# Nanobody replacements against an HTH CENPB-type domain-containing protein

The target was an HTH CENPB-type domain-containing protein from Bacteroidota.

Target sequence: MAIPTNITREHVLRAIQRVDREGIPPRRNSRKWFLEYDKELYPVKLLISWANEFANGEELDSDPNVFILDMARKYLESLDFTIVNIALTKH

Starting nanobody, numbered sequentially along the chain: QLQLVESGGGLVQAGGSLRLSCTASGSDFVMGWFRQGPGKEREFVAVIGSNNVFTYYVDSVKGRFTISRDNAKNTLYLQMNSLKSEDTAVYYCAALGPKGSSGTYYWGKGTRVTVSS

All structures and changes in binding described here were computed, not measured.

## Variant 1

On this prediction, changing binder glycine 49 to asparagine and phenylalanine 54 to lysine weakened binding. Neither this variant nor the starting design could be placed reliably on the target, so contacts offered no explanation. The starting design remained the reference, the best design so far.

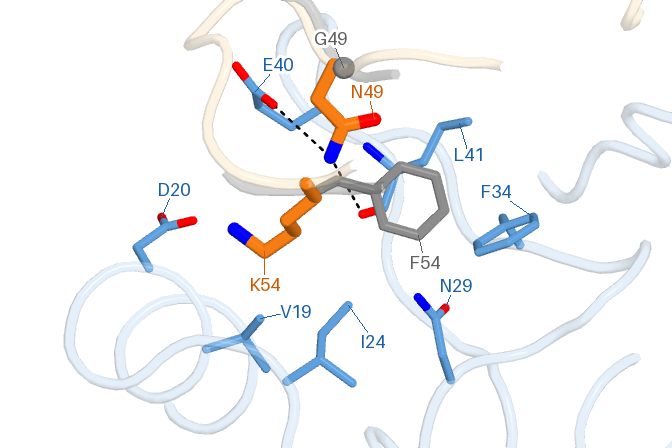
Glycine 49 to asparagine and phenylalanine 54 to lysine, with old side chains gray, new ones orange and target residues, including Ile24, Glu40 and Leu41, blue. In every panel, a dashed line is a polar contact in that particular model; the description keeps to bonds found in a majority of the models.

## Variant 2

Following phenylalanine 54 to asparagine, the binder was predicted to bind more tightly. A defined pose emerged, with Asn54 against target Ile24 and hydrogen-bonded to the backbone of target Leu41. The amide probably supplied a polar anchor that a phenyl ring could not. This became the reference.

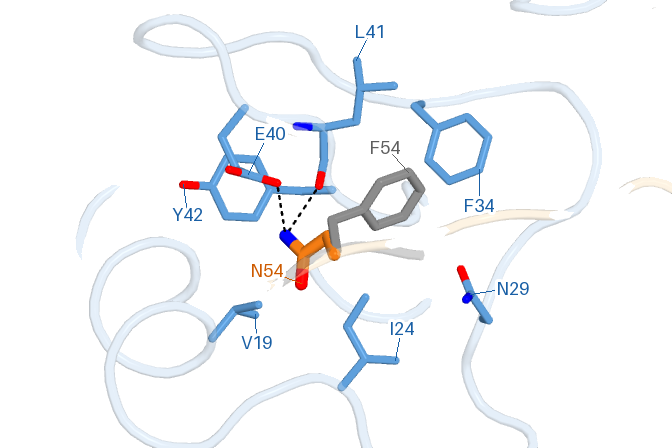
Phenylalanine 54 to asparagine, with target Ile24, Asn29 and Leu41.

## Variant 3

Grafting valine 30 to phenylalanine and threonine 55 to histidine onto the reference greatly loosened its modelled grip. Val30 had rested on target Lys39, Glu40 and Leu41, and Thr55 had made a backbone hydrogen bond to target Asn29. No dependable pose remained, and either larger side chain could have been responsible.

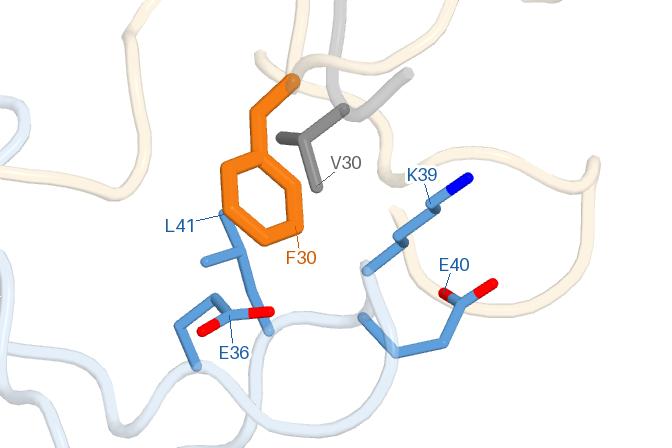
Valine 30 to phenylalanine, with target Glu36, Lys39, Glu40 and Leu41.

## Variant 4

Aspartate 28 to leucine with asparagine 51 to aspartate was flagged as probably far looser than the reference. Asp28 had lain against target Lys39, and the Asn51 backbone had bonded to target Glu40. The variant had no reliable pose. Removing an acid near lysine, or adding one near glutamate, may have been unfavorable.

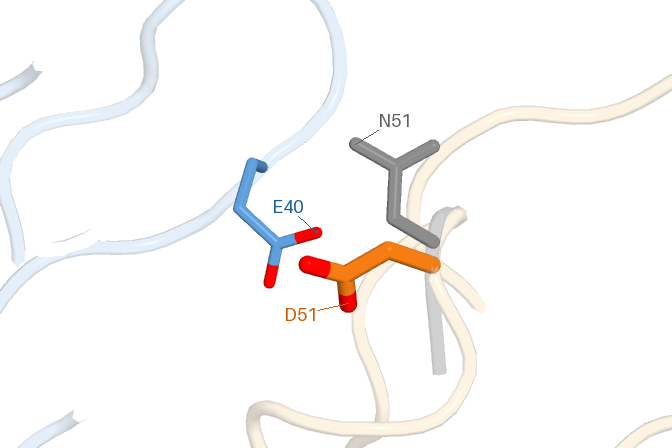
Asparagine 51 to aspartate, overlaid on the reference pose, with target Glu40.

## Variant 5

The binder was modified through glycine 49 to glutamate and tyrosine 56 to aspartate, and its predicted affinity fell sharply. Gly49 had grazed target Lys39 and Glu40, while Tyr56 had covered target Ile24, Asn29, Phe34 and Leu41 and bonded to the Leu41 backbone. The pose became uncertain, perhaps through lost aromatic packing or a new charge crowding Glu40.

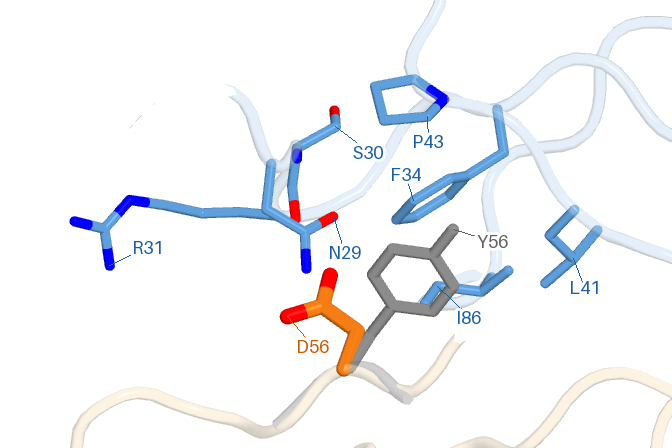
Tyrosine 56 to aspartate, overlaid on the reference pose, with target Asn29, Phe34 and Leu41.

## Variant 6

On this prediction, tyrosine 105 to methionine made binding weaker. Tyr105 had hydrogen-bonded to the backbone of target Ile86. Methionine has no hydroxyl, which may be why the variant could not be placed with confidence.

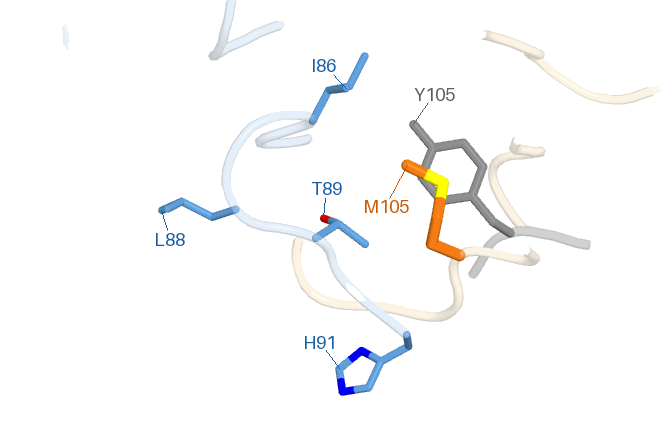
Tyrosine 105 to methionine, with target Ile86, Leu88 and Thr89.

## Variant 7

Following asparagine 51 to arginine and serine 102 to leucine, the binder was expected to bind far more tightly. Arg51 kept the backbone bond to target Glu40 and packed against that residue. It added salt bridges to target Asp20 and Asp38, and hydrogen bonds to target Tyr42 and the Asp38 backbone. Leu102 only brushed target Leu88, Lys90 and His91, where serine had made no lasting contact.

A long, positive side chain reaching an acidic patch seemed the likelier cause, although neither replacement was tested alone. Both entered the reference.

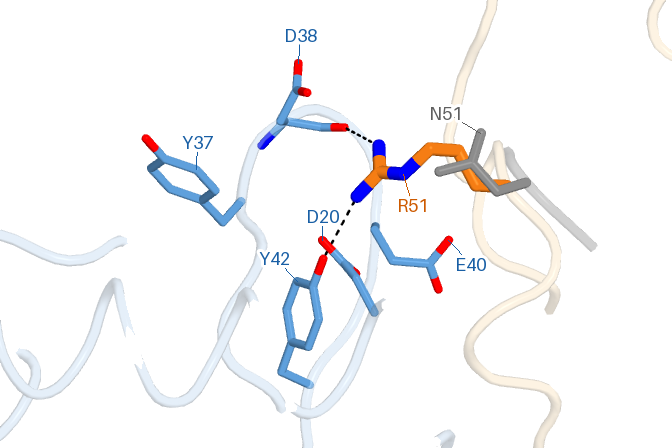
Asparagine 51 to arginine, with target Asp20, Asp38, Glu40 and Tyr42.

## Variant 8

Introducing asparagine 54 to tyrosine and leucine 102 to valine greatly loosened the reference's computed grip. Asn54 had packed against target Ile24 and Leu41 and hydrogen-bonded with Asn29, Glu40 and Leu41. Tyr54 kept only the Ile24 contact, and binder Ser50 and Thr55 lost backbone bonds, suggesting that the ring disturbed the loop. Val102 just grazed target Lys90.

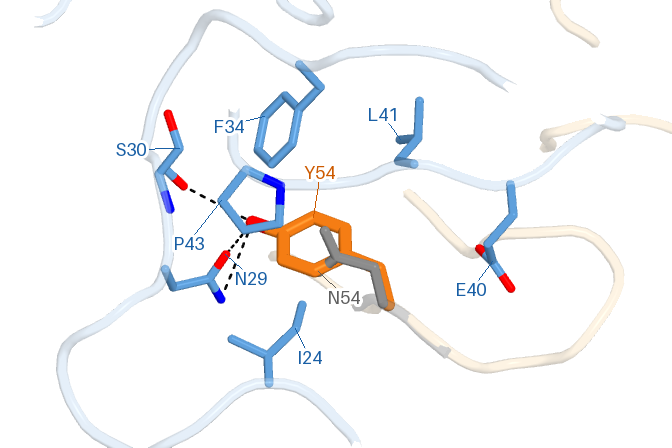
Asparagine 54 to tyrosine, with target Ile24, Asn29, Glu40 and Leu41.

## Variant 9

Glycine 100 to methionine with glycine 103 to aspartate was predicted to be looser than the reference. Gly100 had skimmed target Thr82 and Val84, and Gly103 target Leu88, Thr89 and Lys90. Neither new residue held a contact, and binder Asn54 exchanged its bond to target Asn29 for one to Glu40. The loop may have needed glycine's flexibility.

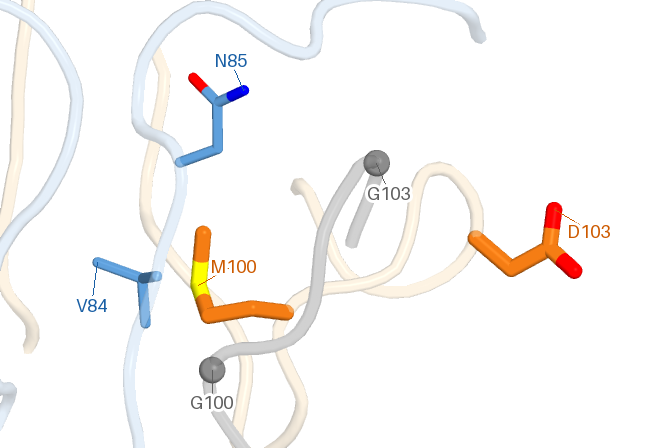
Glycine 100 to methionine and glycine 103 to aspartate, with the old binder overlaid on the new pose beside target Val84 and Asn85.

## Variant 10

The binder was altered through glycine 49 to asparagine and leucine 102 to isoleucine, and its computed affinity dropped steeply. Asn49 packed and hydrogen-bonded with target Glu40 and Leu41, while Ile102 made no stable contact. The binder shifted, however, and its Ser50 lost a backbone pairing with target Lys39. The new bonds apparently did not repay the displacement.

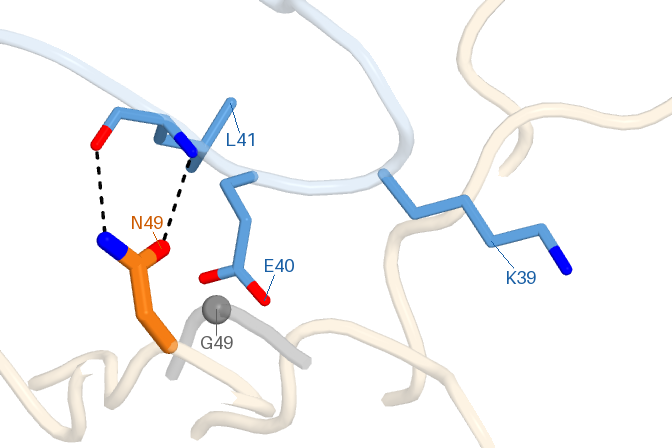
Glycine 49 to asparagine, with target Lys39, Glu40 and Leu41.

## Variant 11

On this prediction, valine 30 to methionine made binding much weaker. Met30 kept valine's contacts and also reached target Glu36, and binder Asp28 gained a salt bridge to target Lys39. Yet binder Val53 and Asn54 lost hydrogen bonds to target Glu40 and Asn29, respectively. The longer side chain may have unseated the neighboring loop.

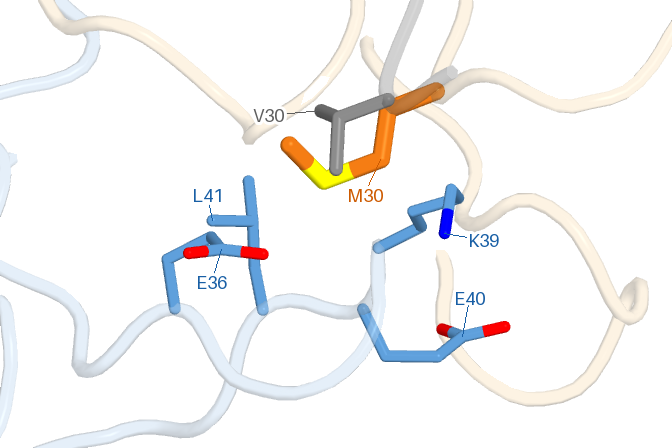
Valine 30 to methionine, with target Glu36, Lys39, Glu40 and Leu41.

## Variant 12

Following glycine 49 to asparagine alone, the binder was predicted to bind far less tightly. Asn49 again pressed against target Glu40 and Leu41, and the pose moved. Binder Val30 and Ser50 lost contacts with target Lys39, and binder Phe44 left target Ala87. This replacement was thus harmful by itself, probably because there was little room for a side chain.

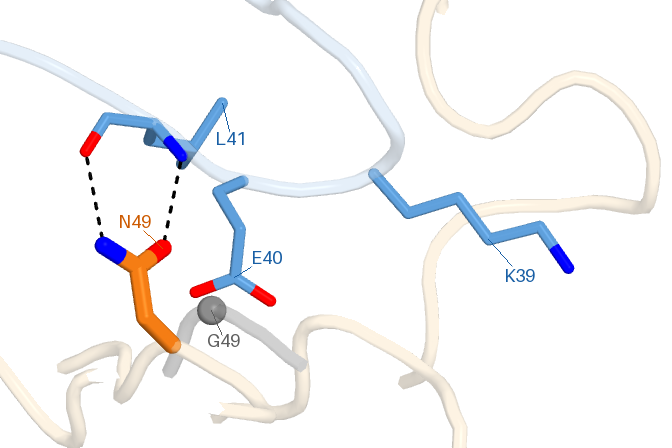
Glycine 49 to asparagine, beside target Lys39, Glu40 and Leu41.

## Variant 13

Grafting valine 30 to leucine and glycine 103 to tyrosine onto the reference loosened its predicted grip. Leu30 kept valine's partners, and Tyr103 lay against target Glu36, Thr82 and Val84, hydrogen-bonding to Glu36. Binder Tyr56 also gained contacts, but Phe44, Val47 and Ser50 lost packing with target Ala87, Ile86 and Lys39, respectively, which may have outweighed the gains.

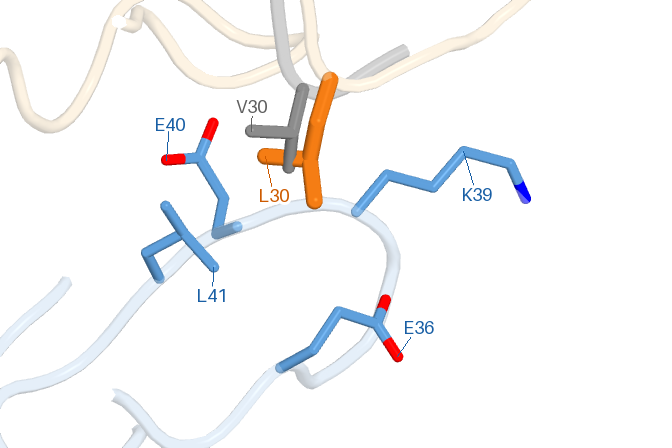
Valine 30 to leucine, with target Glu36, Lys39, Glu40 and Leu41.

## Variant 14

Aspartate 28 to glycine with asparagine 54 to tryptophan was flagged as probably much looser than the reference. Position 28 still only brushed target Lys39. Trp54 reached target Val19, Gly23 and Ile24 and kept the bond to the Leu41 backbone, but lost those to Asn29 and Glu40. Binder Ser50 also lost its pairing with target Lys39, suggesting that the indole was too bulky.

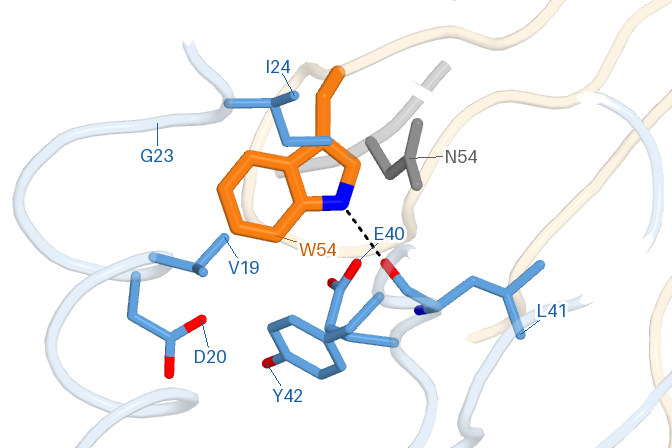
Asparagine 54 to tryptophan, with target Val19, Gly23, Ile24 and Leu41.

## Variant 15

The binder was modified through glycine 49 to lysine and asparagine 54 to threonine, and its expected affinity fell sharply. No trustworthy pose remained. Lysine may have crowded target Lys39 and Glu40, or threonine may have failed to reproduce asparagine's hydrogen bonds.

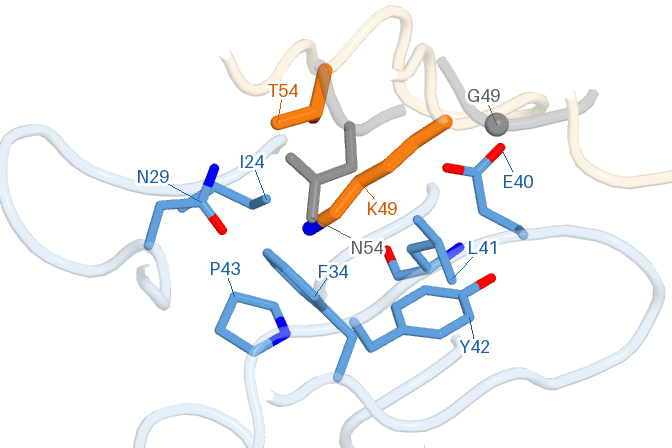
Glycine 49 to lysine and asparagine 54 to threonine, overlaid on the reference pose, with target Asn29, Glu40 and Leu41.

## Variant 16

On this prediction, valine 47 to tryptophan weakened binding greatly. Trp47 met target Leu41 and Ile86 as valine had, but binder Phe44 left target Ala87, and binder Val53 and Asn54 lost hydrogen bonds. The large ring probably acted as a wedge between the surfaces.

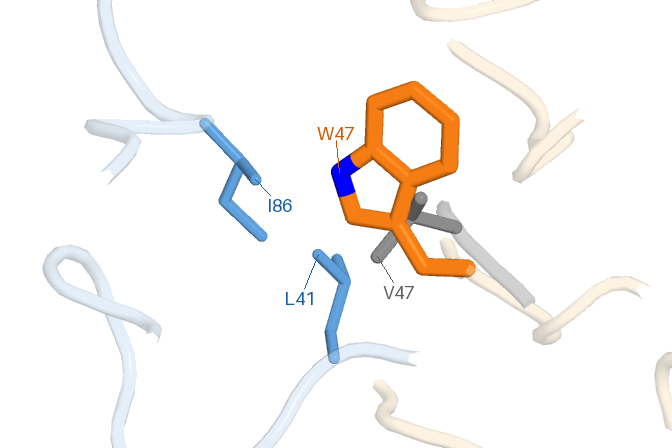
Valine 47 to tryptophan, with target Leu41 and Ile86.

## Variant 17

Following valine 53 to histidine and tyrosine 105 to valine, the binder was expected to bind much less tightly. Val53 had packed against target Val19 and Glu40 and bonded to the latter through its backbone, whereas His53 scarcely reached Glu40. Val105 touched target Thr89 but lacked tyrosine's bond to Ile86. The pose shifted, and either loss could have contributed.

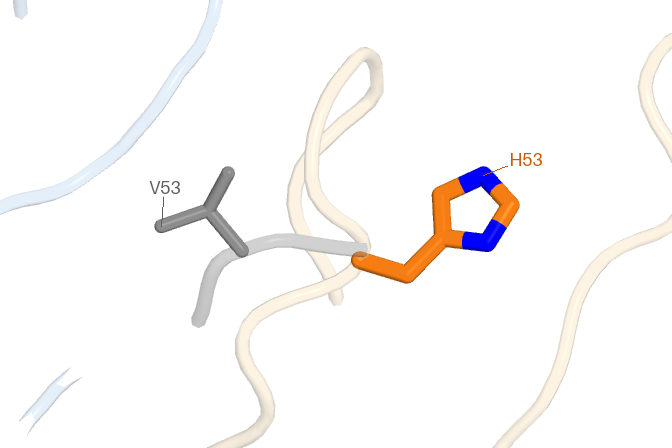
Valine 53 to histidine, with the old binder overlaid on the new pose and no target residue near enough to draw.

## Variant 18

Introducing aspartate 28 to asparagine and serine 101 to glycine improved the reference's modelled grip. Before and after, position 28 lightly touched target Lys39 and position 101 target Val84, so the contacts did not explain the gain. Both replacements entered the reference.

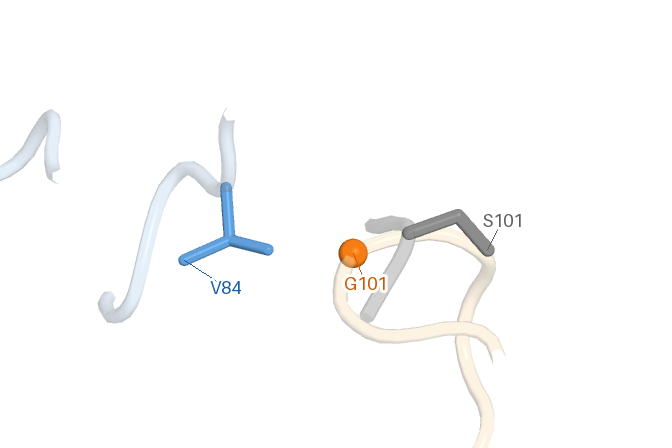
Serine 101 to glycine, with target Val84.

## Variant 19

Valine 30 to tryptophan with asparagine 54 to leucine was predicted to be far looser than the reference. Of valine's partners, Trp30 kept only target Leu41. Leu54 lay against target Val19, Ile24, Glu40 and Tyr42 but made none of asparagine's hydrogen bonds. Excess bulk at 30 and lost polarity at 54 were both plausible causes.

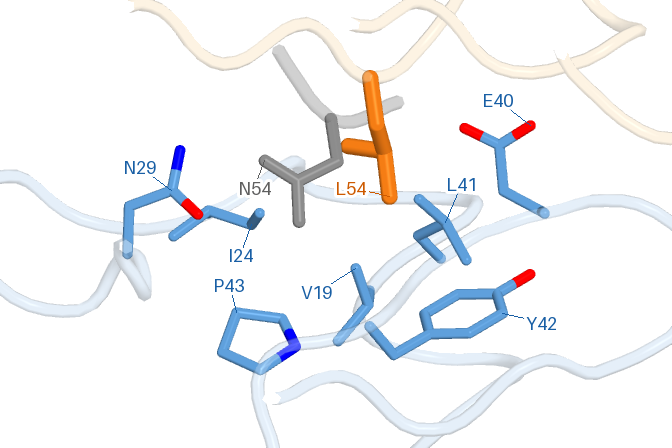
Asparagine 54 to leucine, with target Val19, Ile24, Glu40 and Tyr42.

## What the predictions favored

The best design was variant 18, predicted to bind far better than the start. It carried Asn28, Arg51, Asn54, Gly101 and Leu102.

Final sequence: QLQLVESGGGLVQAGGSLRLSCTASGSNFVMGWFRQGPGKEREFVAVIGSRNVNTYYVDSVKGRFTISRDNAKNTLYLQMNSLKSEDTAVYYCAALGPKGGLGTYYWGKGTRVTVSS

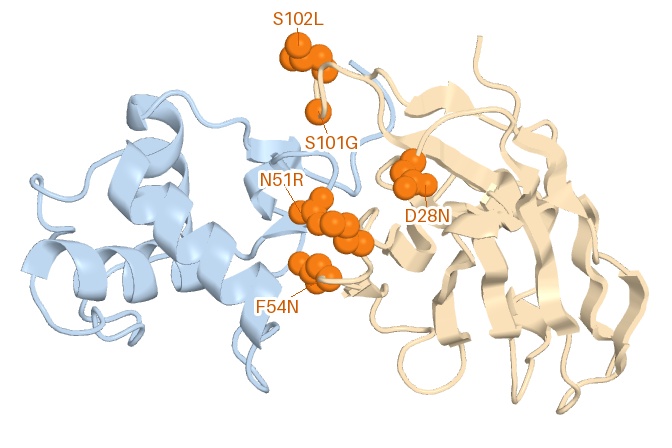
The final complex, with the target pale blue, the binder pale orange and side chains that differ from the start as orange spheres.

The predictions favored a binder whose residues 50 to 55 hydrogen-bonded along target Lys39, Glu40 and Leu41 and across to Asn29, largely through backbone atoms. Position 54 did best with asparagine's compact amide, the only replacement that helped in isolation. Position 51 appeared to suit a long, positive side chain reaching target Asp20 and Asp38.

Around this core, small hydrophobic side chains at binder Val30 and Val47 met target Leu41. Binder aromatics supplied further contacts: Tyr56 with target Arg31, Lys32, Phe34 and Ile86, Phe44 with target Ile86 and Ala87, and Phe34 and Trp107 with target Thr89. Binder Tyr105 bonded to the target Ile86 backbone, and binder Asp59 formed a salt bridge with target Arg31.

The predictions argued against adding a side chain at Gly49, enlarging Val30 or Val47, or giving up Asn54 or Tyr105. Extra contacts from larger residues repeatedly failed to help when existing packing and hydrogen bonds were lost in exchange.